The nanobody covered a largely helical face of its target, where hydrophobic side chains lay among acidic and basic ones, together with a C-terminal loop. The target was an LprI-like lysozyme inhibitor domain protein from Vitreoscilla.

Target sequence: MKFTSVWFIGALMTISAVAYTQPTYDPECYAKAQYAQDAQRCNQIRHQHFDRILNQSYQALLKKQSKTGQKSLRQIQRAWLQERDDVCHELVAKAVVSAGQIGDACFADWTEERALTMRVWLQKNKRF

Starting nanobody: QVQLVESGGGSVQAGGSLRLSCAASGSISDIKFMGWFRQAPGKEREGVAALRRRYGVTYYANSVKGRFTVSLDNAKNTVYLQMNSLKPEDTALYYCAATRYAAGRSLDPSDYDYWGQGTQVTVSA

In silico complex, binder last:
């Protein structure tokens, strides 16, 4: 499953009904890491955590938009997803060592940043 | 708080070059994006060029691609705009801007929280 091996039509931005219990992200995760695998696990958990927040905030923001605003917001978010994927995959492709850790960190960083941004857009009632 | 101070503006003939600088100070550790915006008389402020501080990704308005280059010196917390092949339509007040939040398309002024006072660029025919 690419986050989802089940058929999530139009819901590929959410990993909602996962069969797995997902660990809660601890902001102190990196401070507790002793080995490289621990930091990589921190990145994976952080990515999953902020992916959930991003999807929740995105759906909430869509509900506040006009039909034209929803179209604009969907286009903007699709463009951002493509940009994240392009940048992070290029970093992985260029990595000589630790490609998995580099990729996991990149996805976590980009997704956290976007999730926090959408929370601000919600707070400000930003129209698209 | 974040302070942004632009410098390097001036008058130049078409085809010339200028380099703008923007020194950032204050609580800047959380700044995610920095960029350049401009406003000509009677027009709305528009995005010119911006960069993400992390991952080094840059963004350009179509009207300046190939002529302008945005760059960052992290050691000096200074963002630069190198402007080559200047045209009269580049005449504007140029603002440095920064934000702690991810910008939508990075050239949208409404996504930027901190602004400099601006530096004038005048390009004569």
């Amino acid at each position: 499953m690419k986050f989802t091996s089940v058929w999530f039509i139009g819901a590929l931005m959410t990993i909602s009904a996962v069969a797995y219990t997902q660990p809660t992200y601890d902001p102190e995760c990196y401070a507790k890491a002793q080995y490289a695998q621990d930091a990589q696990r921190c990145n994976q958990i952080r990515h999953q955590h902020f992916d959930r927040i991003l999807n929740q905030s995105y759906q909430a923001l869509l509900k506040k938009q006009s039909k034209t605003g929803q179209k604009s917001l969907r286009q903007i978010q699709r463009a951002w997803l493509q940009e994240r994927d392009d940048v992070c995959h290029e970093l992985v492709a260029k990595a000589v060592v630790s490609a998995g850790q580099i990729g996991d960190a990149c996805f976590a960083d980009w997704t956290e940043e976007r999730a926090l941004t959408m929370r601000v857009w919600l707070q400000k009632n930003k129209r698209f | 708080q974040v302070q942004l101070v632009e410098s390097g503006g001036g008058s130049v003939q078409a085809g010339g070059s200028l380099r703008l600088s923007c020194a950032a100070s204050g609580s800047i550790s959380d700044i995610k994006f920095m960029g350049w915006f401009r406003q000509a008389p009677g027009k709305e402020r528009e995005g010119v060029a911006a960069l993400r501080r992390r991952y080094g990704v840059t963004y350009y308005a179509n009207s300046v691609k190939g002529r302008f280059t945005v760059s960052l010196d992290n050691a000096k917390n200074t963002v630069y705009l190198q402007m080559n092949s200047l045209k009269p339509e580049d005449t504007a007040l140029y603002y440095c801007a920064a934000t702690r939040y991810a910008a939508g398309r990075s050239l949208d002024p409404s996504d930027y929280d901190y602004w400099g006072q601006g530096t004038q660029v005048t390009v004569s025919a």

All structures and outcomes were computed, and none was confirmed experimentally. Numbering is sequential along each chain, without an antibody scheme. Substitutions always refer to the binder, and each variant was compared with the baseline, the best design up to that point.

Initially, the binder's CDR2 (R52, R54, Y55, V57, Y59) gripped the surface around target E83, D109, W110 and E113. Its CDR3 reached target T117, V120, W121 and K126.

## Variant 1

With R52→Y, Y55→F and D111→L, predicted binding came out much weaker than the baseline's. R52 had formed a salt bridge with target E113, Y55 a hydrogen bond with target D109, and D111 a salt bridge with target K126. The replacements lacked the necessary charges or hydroxyl, and no reliable pose emerged.

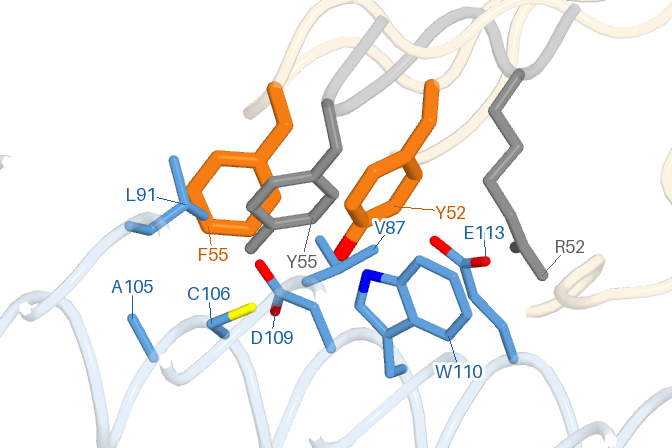
Y55→F and R52→Y near target D109, W110 and E113, with old side chains gray, new ones orange and target residues blue. These views use one predicted model apiece and draw its polar contacts as dashes; the discussion ignores those that don't recur across predictions.

## Variant 2

The combination of Y55→F, S110→N and D111→S probably bound far more loosely. Binder S110 and D111 had both engaged target K126, and D111 had also hydrogen-bonded to W121. Weakening this anchor while removing the Y55 hydroxyl may explain why the model could not place the binder confidently.

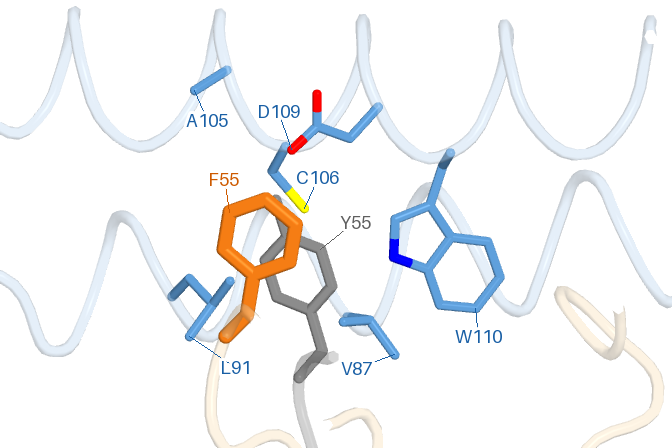
Y55→F near target V87, L91, D109 and W110.

## Variant 3

For F33→V, R52→N and D111→N, predicted affinity was far lower. F33, in CDR1, had only grazed target E113. The asparagines kept polarity but could not form the salt bridges to target E113 and K126, a plausible reason for the uncertain pose.

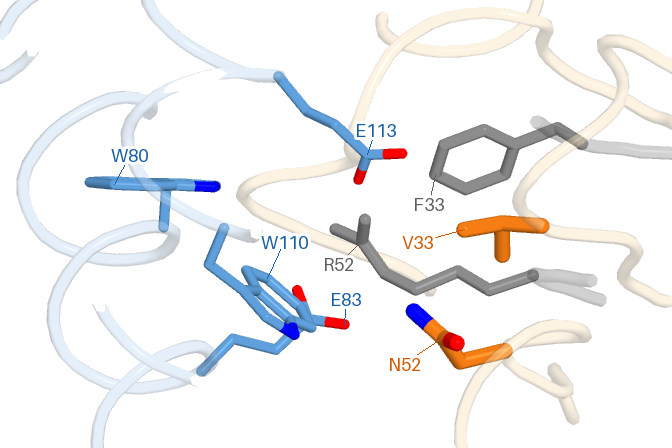
R52→N and F33→V near target W80, E83, W110 and E113.

## Variant 4

Modelled binding of the Y55→F, Y101→F and A103→S variant was severely impaired. F101 still lay against target T117 and V120, and S103 rested on W121. F55 kept its packing on target D109 and W110 but lost V87, L91, C106 and the hydrogen bond, suggesting that the hydroxyl had helped seat the ring.

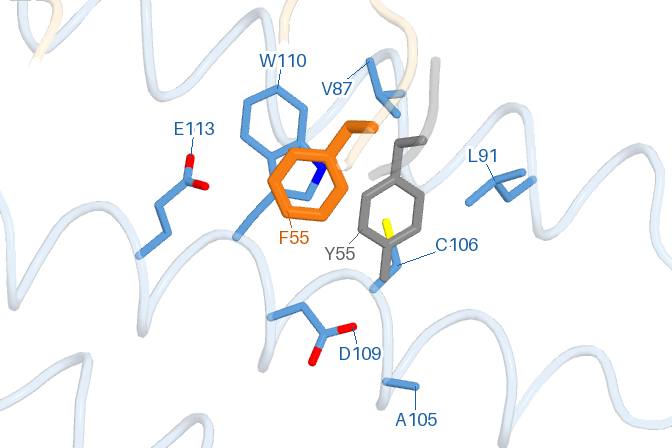
Y55→F beside target V87, L91, C106, D109 and W110.

## Variant 5

With A102→G, A103→L and D111→E, predicted binding came out stronger. Where the alanines had only brushed the target, the backbones of G102 and L103 hydrogen-bonded to target T117 and R114, perhaps helped by glycine's flexibility. Binder R54 and R105 gained packing on target D109 and I76, respectively.

These gains apparently outweighed losses at target K126, which E111 hardly reached and binder D108 no longer paired with. All three substitutions entered the baseline.

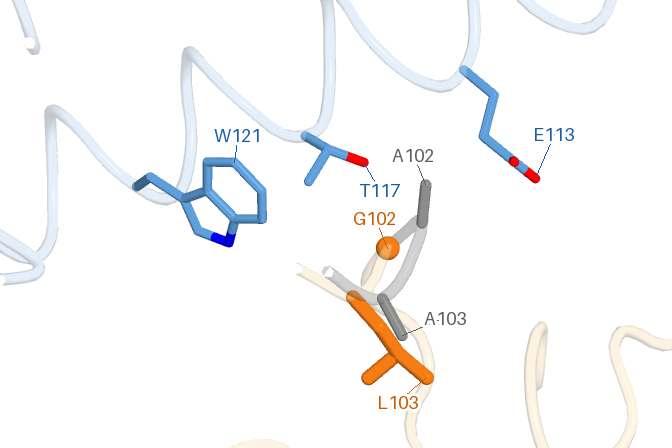
A102→G and A103→L near target E113, T117 and W121.

## Variant 6

Y55→S with L103→N probably loosened binding greatly. Serine kept a hydroxyl but had no ring to cover target V87, L91, C106 and W110. The pose was too uncertain to show whether N103 preserved the backbone bond to target R114.

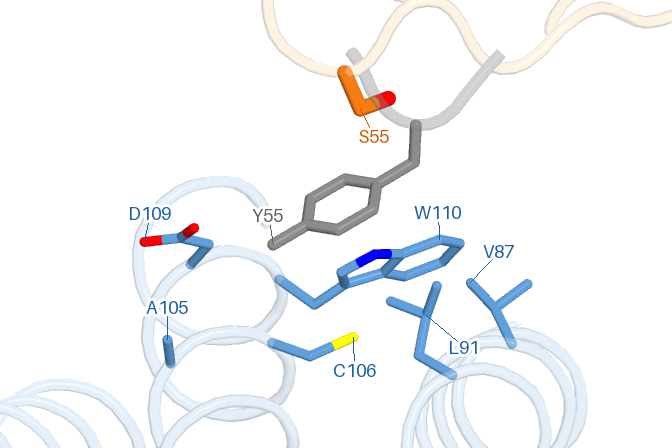
Y55→S near target V87, L91, C106 and W110.

## Variant 7

The affinity computed for Y55→N with G102→K was much lower, and no dependable pose was found. Asparagine could not match the tyrosine's hydrophobic surface, and lysine may have crowded the backbone's approach to target T117.

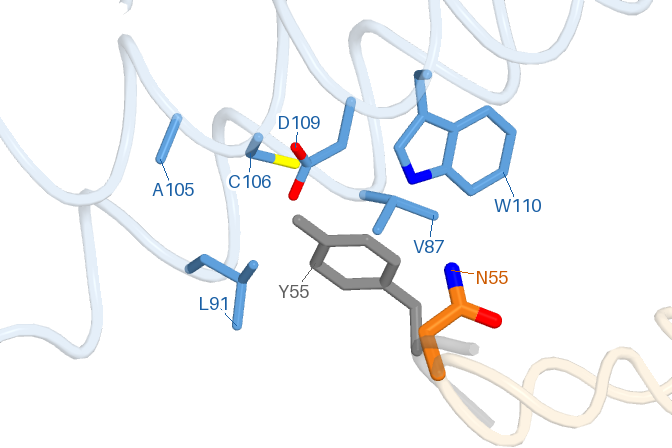
Y55→N near target L91, D109 and W110, overlaid on the baseline pose.

## Variant 8

The Y55→S, L103→F and G104→V variant was heavily impaired in predicted binding. It removed the CDR2 ring and added bulk to CDR3, where G104 had skimmed target I76 and W121. Without a settled pose, these effects could not be separated.

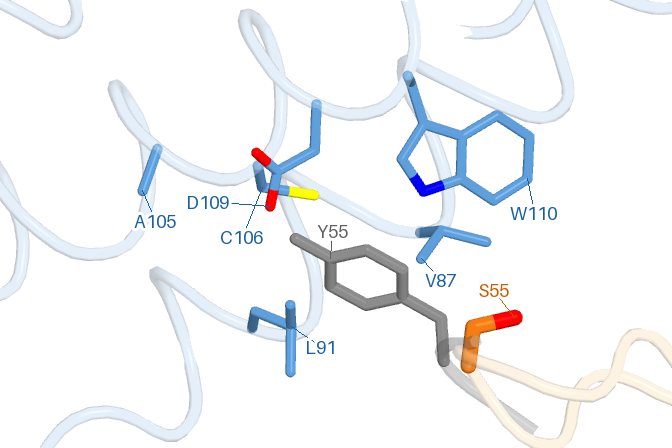
Y55→S near target V87, C106 and W110, overlaid on the baseline pose.

## Variant 9

With R52→S, Y59→D and Y101→L, modelled binding came out far weaker, with no trustworthy pose. Y101 had packed on target V120, which leucine might also do. Likelier causes were the removal of R52's bridge to target E113 and the placement of an acid near target E83, formerly Y59's hydrogen-bond partner.

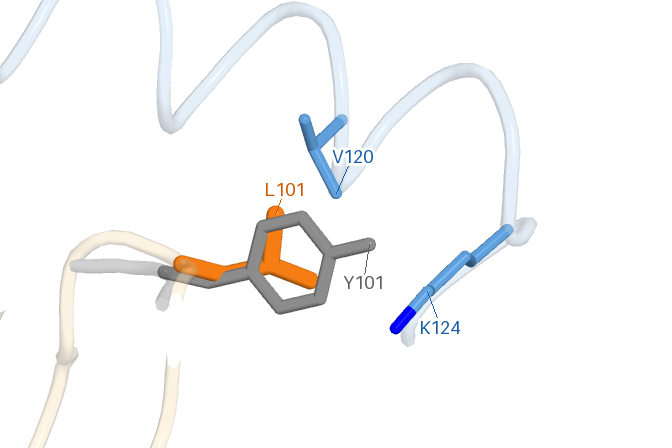
Y101→L near target V120 and K124, overlaid on the baseline pose.

## Variant 10

R52→N, Y55→L and G102→T together probably made binding much looser. The binder could not be placed reliably. Its contacts with target E113, D109 and T117 were all put at risk, and leucine, although hydrophobic, offered no hydrogen bond to D109.

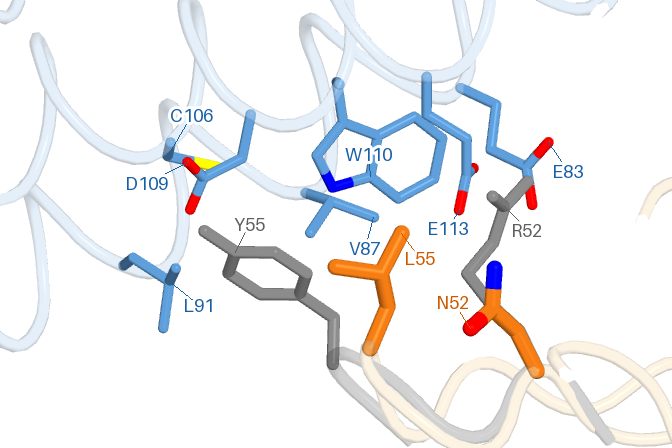
Y55→L and R52→N near target D109, W110 and E113, overlaid on the baseline pose.

## Variant 11

For Y59→E with L103→I, expected affinity fell sharply. E59 lost the tyrosine's packing and hydrogen bond with target E83, plausibly through charge repulsion, although binder V57 now touched that residue. I103 kept the backbone bond to target R114, but neighbouring G102 lost its bond to T117.

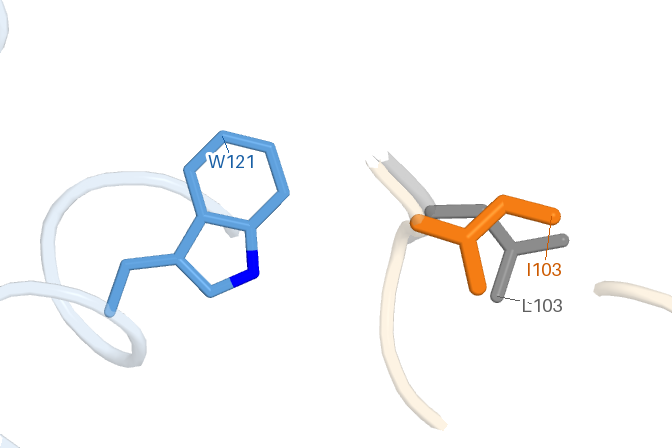
L103→I beside target W121.

## Variant 12

Predicted binding of the R54→K, Y101→D and E111→D variant was essentially unchanged. K54 kept the salt bridge to target D109 without arginine's packing, D101 only grazed target T117 and V120, and D111 restored the bridge to target K126. Gains and losses may have cancelled, and the baseline was retained.

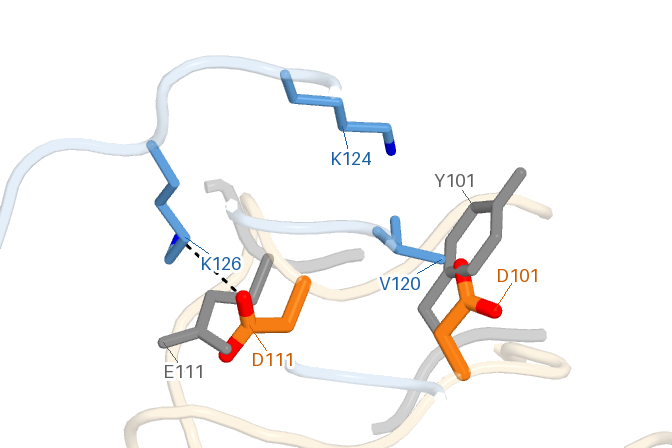
Y101→D and E111→D near target V120, K124 and K126.

## Variant 13

With Y55→K, Y101→K and G104→E, computed binding came out far weaker. Each substitution put a charge against partly hydrophobic target surface, at L91 and W110, at V120, and at I76 and W121, respectively. The cost of burying these charges may explain the lack of a credible pose.

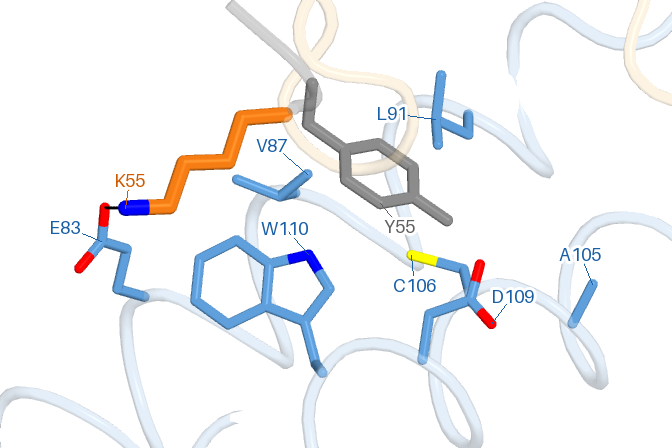
Y55→K near target V87, L91, D109 and W110.

## Variant 14

Y55→I with V57→I probably bound much more loosely, and its pose was unresolved. Both original residues had packed on target W110. The change at 57 was modest, so suspicion fell on the loss of Y55's flat ring and hydroxyl.

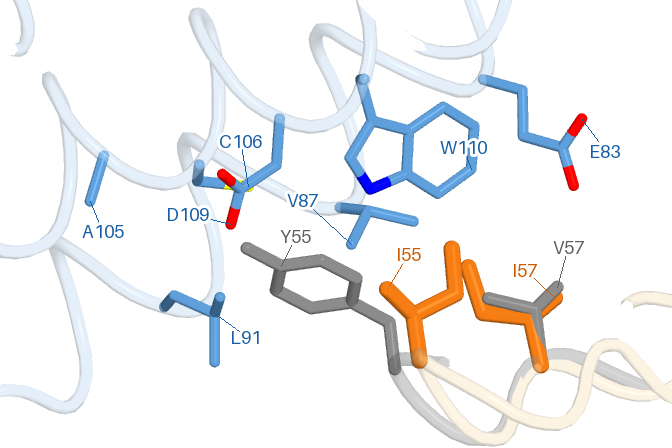
Y55→I and V57→I near target V87, D109 and W110, overlaid on the baseline pose.

## Variant 15

For Y101→V with S106→Y, predicted affinity was higher. Valine still packed on target V120, so a ring seemed unnecessary there. Binder S106 had made no stable contact, whereas Y106 packed against target E83 and hydrogen-bonded to it. E111 also gained a salt bridge with target K126. Both substitutions were carried forward.

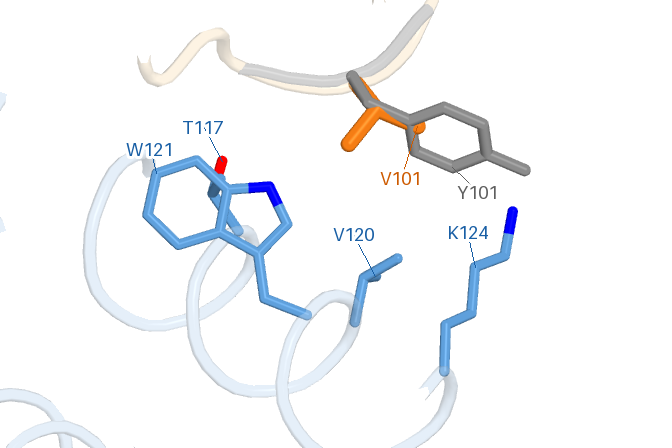
Y101→V near target T117, V120, W121 and K124.

## Variant 16

Modelled binding of the I28→T, R52→L and L103→V variant was greatly impaired. Position 28 stayed clear of the target, and V103 kept the backbone bond to target R114. R52 had by now bridged both target E83 and E113, while leucine kept only the packing on W110, which binder V57 no longer shared. The lost charge was the likeliest cause.

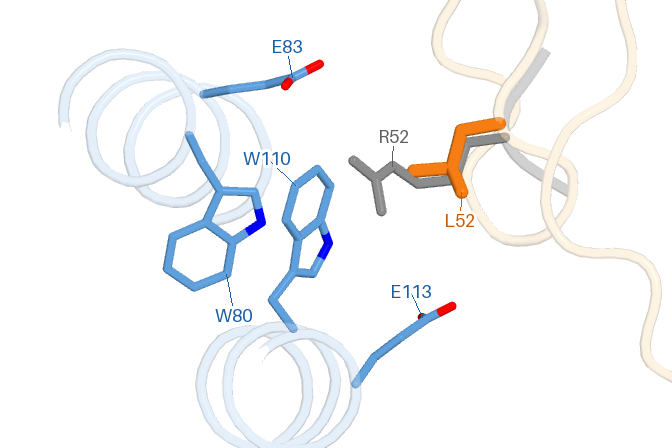
R52→L near target W80, E83, W110 and E113.

## Variant 17

With I28→V, K32→I and G104→A, predicted binding came out stronger. Position 28 again made no lasting contact, and I32 packed on target E113 as the lysine had. A104 nestled against target I76, W121 and F128, suggesting that its methyl filled a small hydrophobic recess, although binder R105 left I76. All three substitutions were kept.

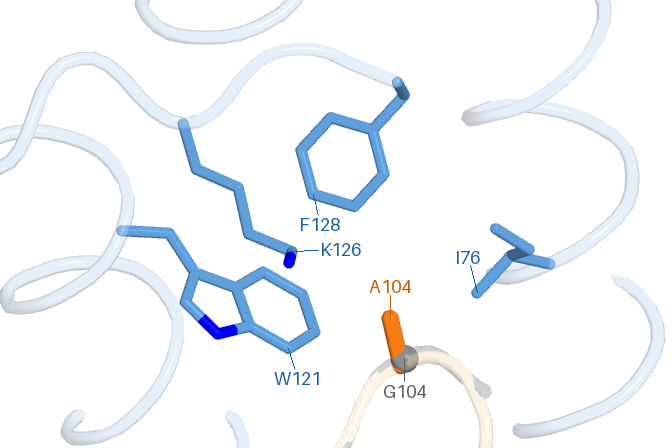
G104→A near target I76, W121, K126 and F128.

## What the predictions favoured

Variant 17 was the best design overall, with a confidently modelled interface and far stronger predicted binding than the start. It carried I28→V, K32→I, Y101→V, A102→G, A103→L, G104→A, S106→Y and D111→E.

Final nanobody: QVQLVESGGGSVQAGGSLRLSCAASGSVSDIIFMGWFRQAPGKEREGVAALRRRYGVTYYANSVKGRFTVSLDNAKNTVYLQMNSLKPEDTALYYCAATRVGLARYLDPSEYDYWGQGTQVTVSA

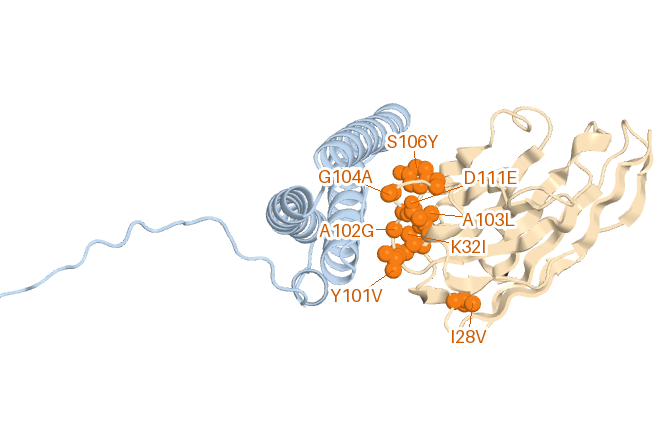
The final complex, with the target pale blue, the binder pale orange and side chains differing from the start shown as orange spheres.

Because substitutions were always combined, preferences at single positions remained inferences. In CDR2, the predictions favoured arginine at 52 for target E83 and E113, a positive charge at 54 for D109, and valine at 57 against V87 and W110. They favoured tyrosine at 55, joining hydrophobic packing to a hydrogen bond with target D109, and at 59 for E83.

In CDR3, they favoured valine at 101 on target V120, and glycine and leucine at 102 and 103, with backbone bonds to T117 and R114. Alanine suited the hydrophobic recess at 104, tyrosine at 106 added contact with target E83, and an acid at 111 complemented K126.

The changes to avoid, seen only in variants predicted to bind far worse, were any tested replacement of R52 or Y55, an acid at 59, larger residues at 102 or 104, and a neutral side chain at 111.